Scientist: This site mixes greasy helical surfaces with polar, partly acidic loops, so a binder must cover the former without stranding the latter's charges. The target is an AraC effector-binding domain-containing protein from Bacilli.

Its sequence: MELTIISSVRTNNFNDDRLMEKIAGLWKEASSHLNQNQIIYGVYHNYESDYKGDYTLSIAIEDSQGNPSLKIPKNGNYEIVHVDTTDEQGVVHTWKKIWESEDSRTLTRAYTYDFEKYYPNGDIEIYIAIEH

The starting nanobody, numbered sequentially rather than by an antibody scheme: QVQLVESGGGLVQTGDSLRLSCAASGRTSSLRGMGWFRQAPGKERELVAAITIVKGIAYYADFAKGRFTISRDNAKNMLYLRMSSLKPEDTAVYYCAATHAYTGLTSEELYVYWGQGTQVTVSS

Backbone model:
Amino acid sequence: MELTIISSVRTNNFNDDRLMEKIAGLWKEASSHLNQNQIIYGVYHNYESDYKGDYTLSIAIEDSQGNPSLKIPKNGNYEIVHVDTTDEQGVVHTWKKIWESEDSRTLTRAYTYDFEKYYPNGDIEIYIAIEH
Amino acid sequence: QVQLVESGGGLVQTGDSLRLSCAASGRTSSLRGMGWFRQAPGKERELVAAITIVKGIAYYADFAKGRFTISRDNAKNMLYLRMSSLKPEDTAVYYCAATHAYTGLTSEELYVYWGQGTQVTVSS
């Protein structure tokens, strides 16, 4: 899967008091490149360590110019989780469940590329890279 | 790039209903969420309700559930807040706000466009 990065930030879920400001800026910077007919990707990559460490979050779209910023294996091993969009904190709660599964060792993450897929119809899925 | 203008505020009595309107103009096609916030004198601004633009899914603060309805007219770029069973504690300046974010619409920090506000005063 070949993607073009539109905007990126470096942050930490637990140690960055500017996290929400950075996320707001991330979406605002991306806004001029977005349209209603494409899947938008929120890509988590360049992990320092596990989910407690620093990471890069990028807003990306499918590459159309032949010059992708990211190449993510389509045939990689992923756990796919559908987000409950009626839950006001659906994405956050979904990540918390993923972290709980990781902590209990029922899920072993690869920490390569993880991504949120935002569909034109408003559906949201989270893809978690897993080890065999 | 996006301008938001609220209207419909005013002085009403306890138990009355009121509909607030917010006209959005400019580059609105990239917006993904809108919301109403309020600030009473001496208090912090707080969420009233938010709505997703694509699916029209609404989220409400606890005090608003059952009394207020957020809605949107996509063709007119209008956001509405219908308030019923109004109480003196609903007295505040009400702000329309908009975001590009696809999620987290209850988080005030994600809203980058704000109207000037419209006063609602509910007398006993």

Colleague: Every structure and outcome here is computed, with no experimental confirmation.

Scientist: In the binder's CDR3 loop, Tyr102 touches target Trp27, Ile40 and Tyr118. Can a variant with valine in place of Tyr102 out-bind the start?

Colleague: No, it is predicted to fall short. Valine still meets Trp27 and Tyr118 but misses Ile40. A small branched group probably suits those aromatic neighbours less than a ring does.

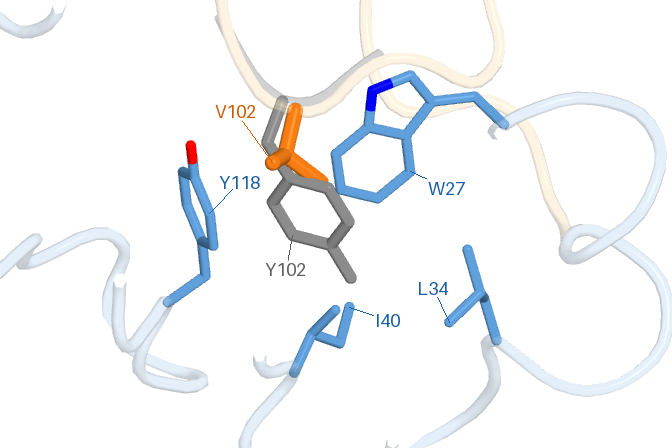
Valine (orange) in place of Tyr102 (gray), with target Trp27, Ile40 and Tyr118 in blue. Here and below, any dashes link polar atoms that lie close in one sampled model; the description keeps to bonds found in a majority of the models.

Scientist: Ser30 in CDR1 meets target Ser31, while Leu110 in CDR3 covers target Met20, Ile23 and Ala24. Do glycine in place of Ser30 and glutamine in place of Leu110 gain affinity?

Colleague: No, predicted affinity drops. Glycine makes no lasting contact, and glutamine keeps only Met20. An amide may suit that greasy patch poorly, though either swap could be responsible.

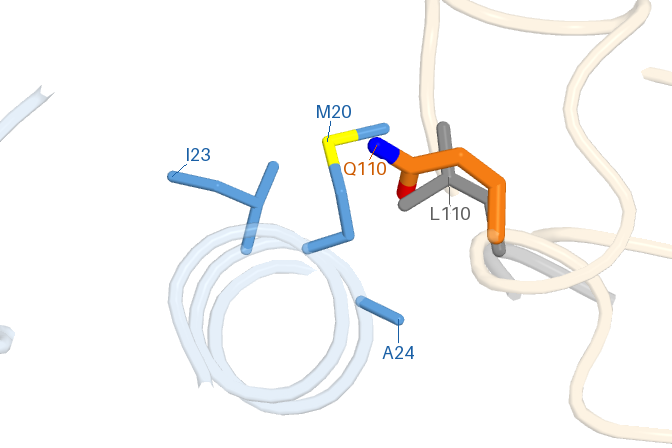
Glutamine in place of Leu110, beside target Met20, Ile23 and Ala24.

Scientist: On that same patch, does tryptophan in place of Leu110 make the binder stick better?

Colleague: No, modelled binding is far worse. Tryptophan keeps target Met20 and Ile23 but trades Ala24 for Trp27. Its rigid bulk probably fits badly.

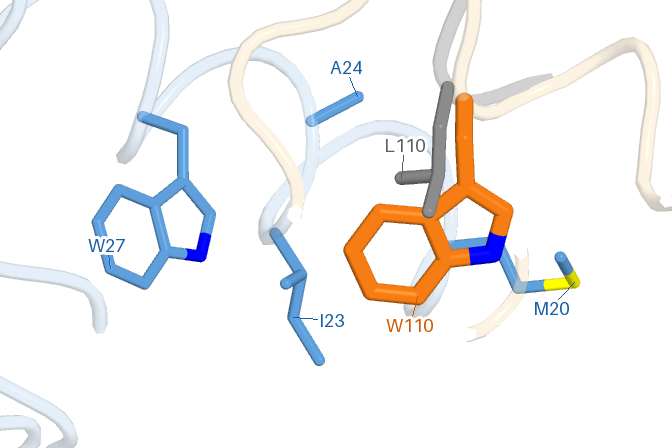
Tryptophan in place of Leu110, beside target Met20, Ile23, Ala24 and Trp27.

Scientist: True or false: methionine in place of Leu110 boosts affinity.

Colleague: True, predicted affinity rises, and this becomes the best design so far. Methionine touches the same residues as leucine, and binder Ser30 and His100 actually lose contacts, so the contacts don't explain the gain. Perhaps a flexible, nonpolar chain settles more comfortably.

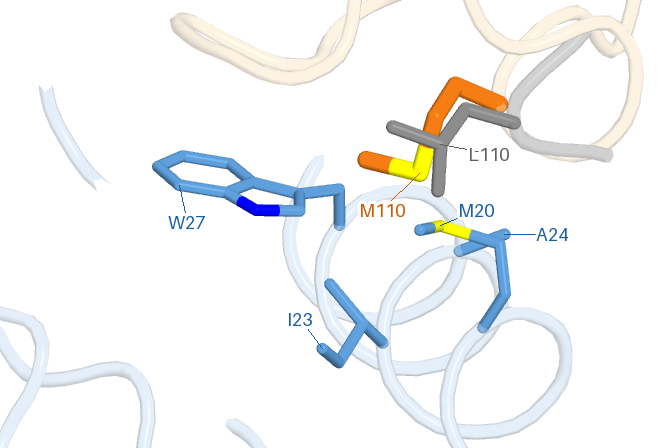
Methionine in place of Leu110, beside target Met20, Ile23 and Ala24.

Scientist: Binder His100 now touches target Ser31, and Glu109 touches target Met20. Is methionine in place of both an improvement?

Colleague: No, it's a predicted step backward. Met100 keeps Ser31, while Met109 meets target Ala24 and hydrogen-bonds through its backbone to target Lys28. Binder Met110 leaves target Met20 and Ile23 for Trp27, which may be the cost.

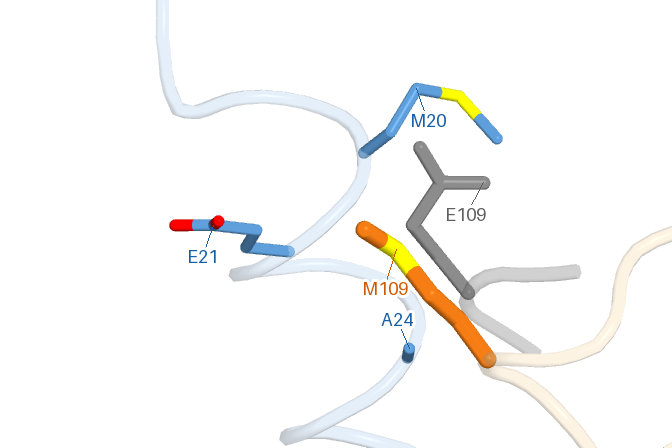
Methionine in place of Glu109, near target Met20, Glu21 and Ala24.

Scientist: In CDR3, Thr103 only grazes target Val91 and Tyr118, and Gly104 has no consistent partner. Can tyrosine in place of each out-bind the best design so far?

Colleague: Yes, in the prediction it can, and both are kept. Tyr103 lies against target Ile23, Trp27 and Val91, and Tyr104 against target Met20, Ile23 and Val92. Together they seem to fill space between the helices, though their contributions can't be separated.

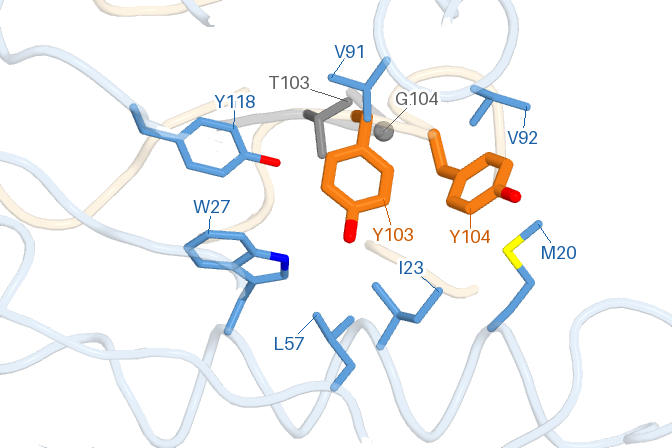
Tyrosines in place of Thr103 and Gly104, among target Met20, Ile23, Trp27, Val91 and Val92.

Scientist: In CDR2, Val54 touches target Asn121 and Gly122. Lys55 hydrogen-bonds to target Thr85 and forms a salt bridge with Asp123. Do threonine in place of Val54 and aspartate in place of Lys55 gain affinity?

Colleague: No, computed affinity falls sharply. Threonine keeps valine's partners, but aspartate loses both the hydrogen bond and the bridge. Negative charge near target Asp123 is a likely cause, though threonine may contribute.

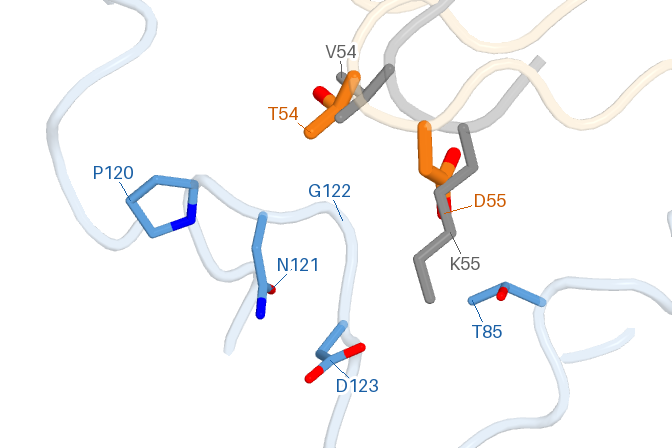
Threonine in place of Val54 and aspartate in place of Lys55, near target Thr85, Asn121 and Asp123.

Scientist: Binder Tyr59 rests on target Asp87 and Glu88, and Tyr102 on target Trp27 and Tyr118. Do arginine in place of Tyr59 and glutamate in place of Tyr102 help it stick?

Colleague: No, predicted binding is much worse. Arginine keeps only Glu88. Glutamate keeps both aromatic partners, but burying a charge there is probably costly. Neither swap can be blamed alone.

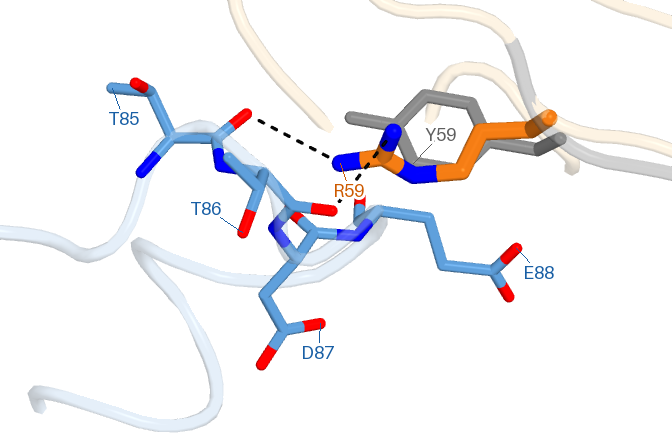
Arginine in place of Tyr59, beside target Asp87 and Glu88.

Scientist: True or false: leucine in place of Tyr102, against those same rings, boosts affinity.

Colleague: False; modelled affinity drops steeply. Leucine still touches target Trp27 and Tyr118, while binder Arg32 loses its hold on target Leu34. Greasiness alone apparently can't replace tyrosine's flat ring.

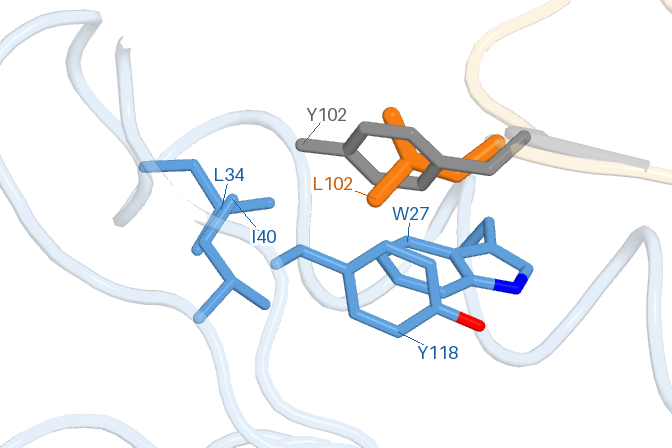
Leucine in place of Tyr102, near target Trp27, Leu34 and Tyr118.

Scientist: Binder Ser30 is back against target Ser31 in the best design so far. Is leucine in place of Ser30 an improvement?

Colleague: No, it's predicted to be on par, so serine stays. Leucine adds target Leu34 and Gln36, but binder Arg32 lets go of Leu34. The gains and losses may cancel.

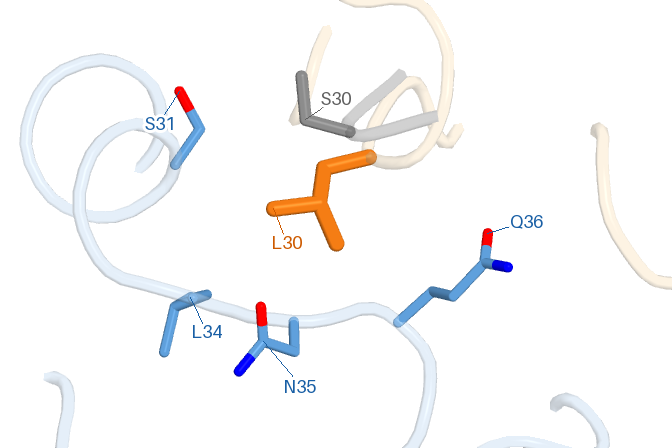
Leucine in place of Ser30, beside target Ser31, Leu34 and Gln36.

Scientist: In CDR2, Val54 meets target Asn121 and Gly122, and Ile57 meets target Thr86. Can isoleucine in place of Val54, with threonine in place of Ile57, out-bind the best design so far?

Colleague: Yes, it is expected to, and both carry forward. Ile54 keeps the same partners. Thr57 touches target Thr86 and Glu88 and hydrogen-bonds to the backbone of Thr85. A hydroxyl plausibly suits that polar loop, although isoleucine's extra bulk could also help.

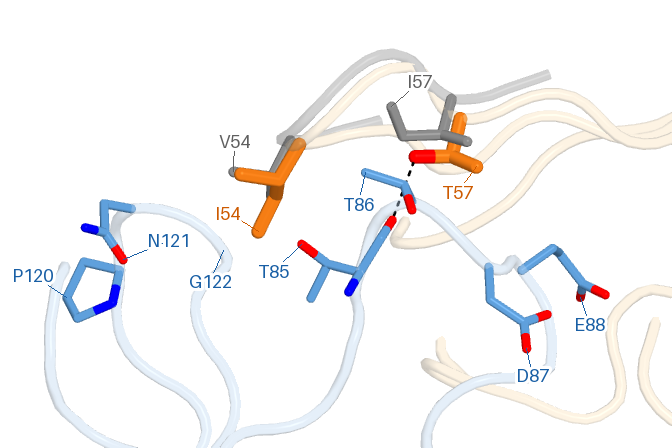
Isoleucine in place of Val54 and threonine in place of Ile57, near target Thr85, Thr86, Glu88 and Asn121.

Scientist: Binder Ile54 sits on target Asn121 and Gly122. Leu105 leans on target Glu88 and bonds to it through its own backbone. Do threonine in place of Ile54 and isoleucine in place of Leu105 gain affinity?

Colleague: No, they greatly reduce predicted affinity. Thr54 loses Asn121, and Ile105 has no stable contact. Branching beside the backbone may disturb CDR3, or threonine may cover too little.

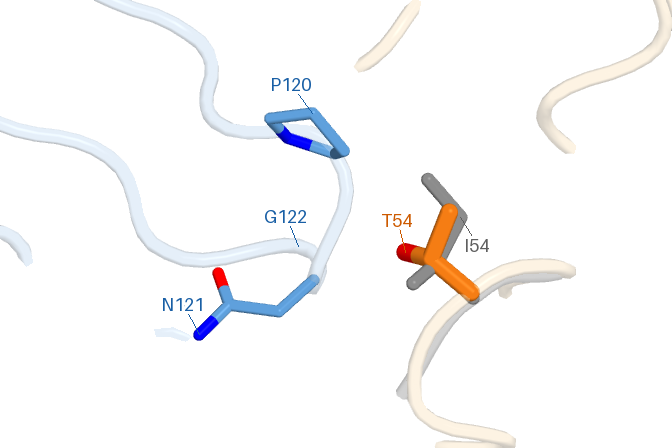
Threonine in place of Ile54, beside target Pro120, Asn121 and Gly122.

Scientist: Arg32 in CDR1 lies against target Leu34 and hydrogen-bonds to its backbone. Does tyrosine in place of Arg32 make the binder stick better?

Colleague: No, computed binding is far worse. Tyrosine loses Leu34 and merely brushes target Gly122. It probably can't reproduce arginine's long, flexible reach to that backbone.

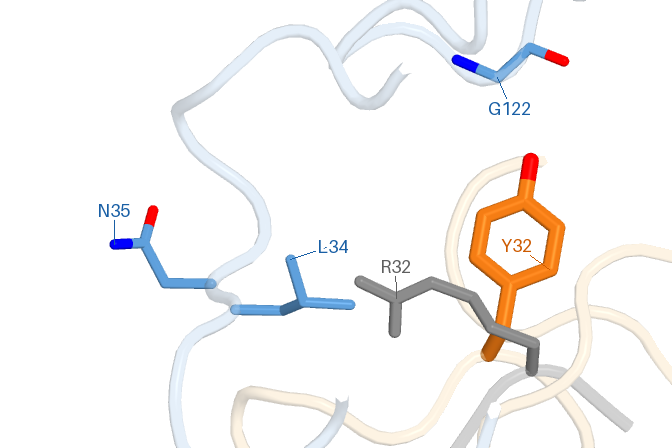
Tyrosine in place of Arg32, with target Leu34, Asn35 and Gly122.

Scientist: True or false: glutamate in place of Leu105, which holds target Glu88, boosts affinity.

Colleague: False; predicted affinity plunges. The backbone hydrogen bond disappears, and glutamate hardly reaches Glu88. Repulsion between the acids is a likely reason.

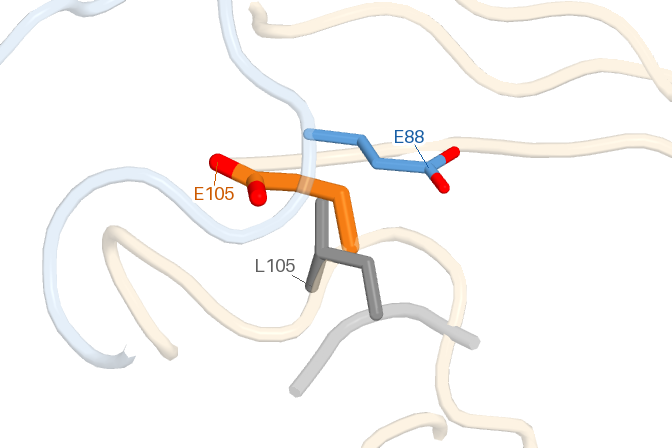
Glutamate in place of Leu105, beside target Glu88.

Scientist: Binder Tyr103 now touches target Ile23, Trp27, Val91 and Val92, and hydrogen-bonds to Trp27. Is leucine in place of Tyr103 an improvement?

Colleague: No, the prediction is a step backward. Leucine meets only target Val91 and Tyr118. It seems too short to span the helices, and it has no hydroxyl for the bond.

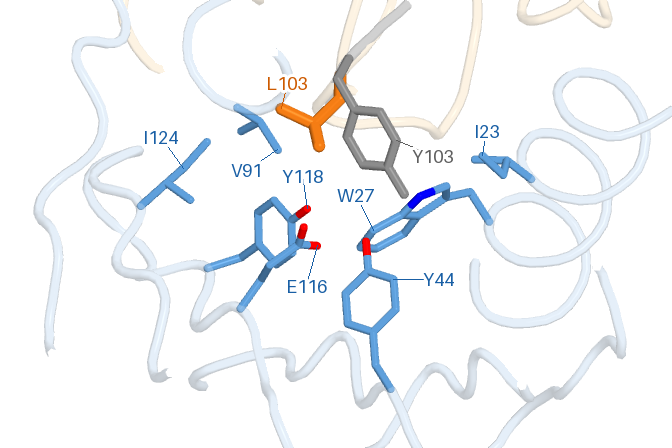
Leucine in place of Tyr103, among target Ile23, Trp27, Val91 and Tyr118.

Scientist: Can tryptophan in place of Tyr103, in that same space, out-bind the best design so far?

Colleague: No, it falls short in the model. Tryptophan keeps target Val91 and Val92 and hydrogen-bonds to Tyr118, but loses Ile23 and Trp27. Tyrosine's shape and hydroxyl position probably matter more than size. As in several other variants, binder Thr57 also loses its backbone partner, so the cause may not be purely local.

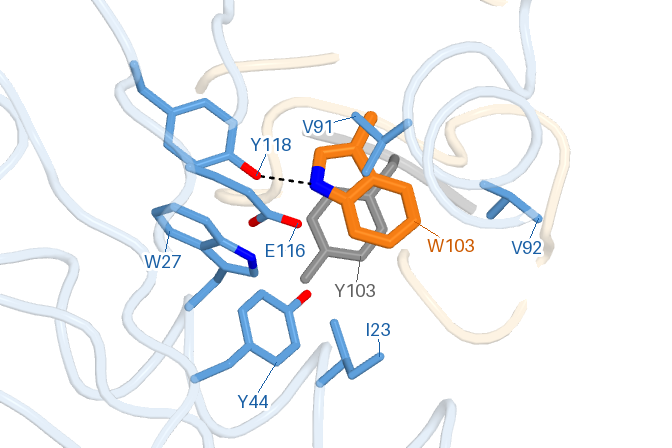
Tryptophan in place of Tyr103, among target Trp27, Val91, Val92 and Tyr118.

Scientist: Which design comes out best overall?

Colleague: The one carrying Ile54, Thr57, Tyr103, Tyr104 and Met110. It is predicted to bind far better than the start, with a confidently modelled interface.

Its sequence: QVQLVESGGGLVQTGDSLRLSCAASGRTSSLRGMGWFRQAPGKERELVAAITIIKGTAYYADFAKGRFTISRDNAKNMLYLRMSSLKPEDTAVYYCAATHAYYYLTSEEMYVYWGQGTQVTVSS

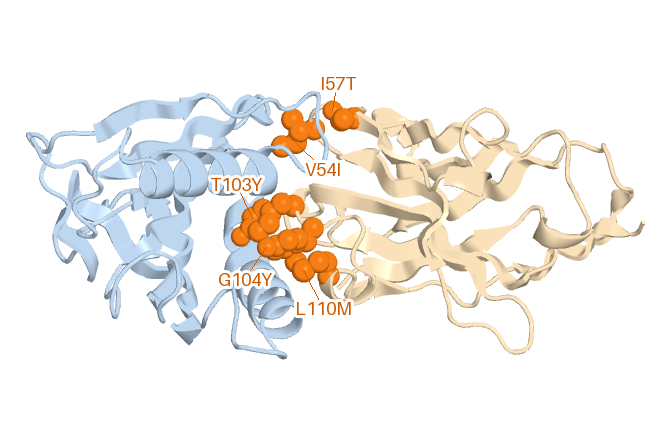
The whole complex, with the target pale blue, the binder pale orange and the changed side chains as orange spheres.

Scientist: So what does this target want from a binder?

Colleague: The predictions favor tyrosines at binder positions 102 to 104, covering the hydrophobic surface around target Trp27, Val91 and Val92, and flexible methionine at 110 against target Met20, Ile23 and Ala24. Around that core, they favor binder Arg32 and Thr57 bonding to target backbone, Lys55 pairing with target Asp123, and nonpolar Ile54 and Leu105 against the loops, though the evidence for 54, 55, 57 and 104 comes only from paired swaps. They disfavor acids facing target Glu88 or Asp123, aliphatic replacements at binder 102 or 103, tryptophan at 103 or 110, and tyrosine at 32.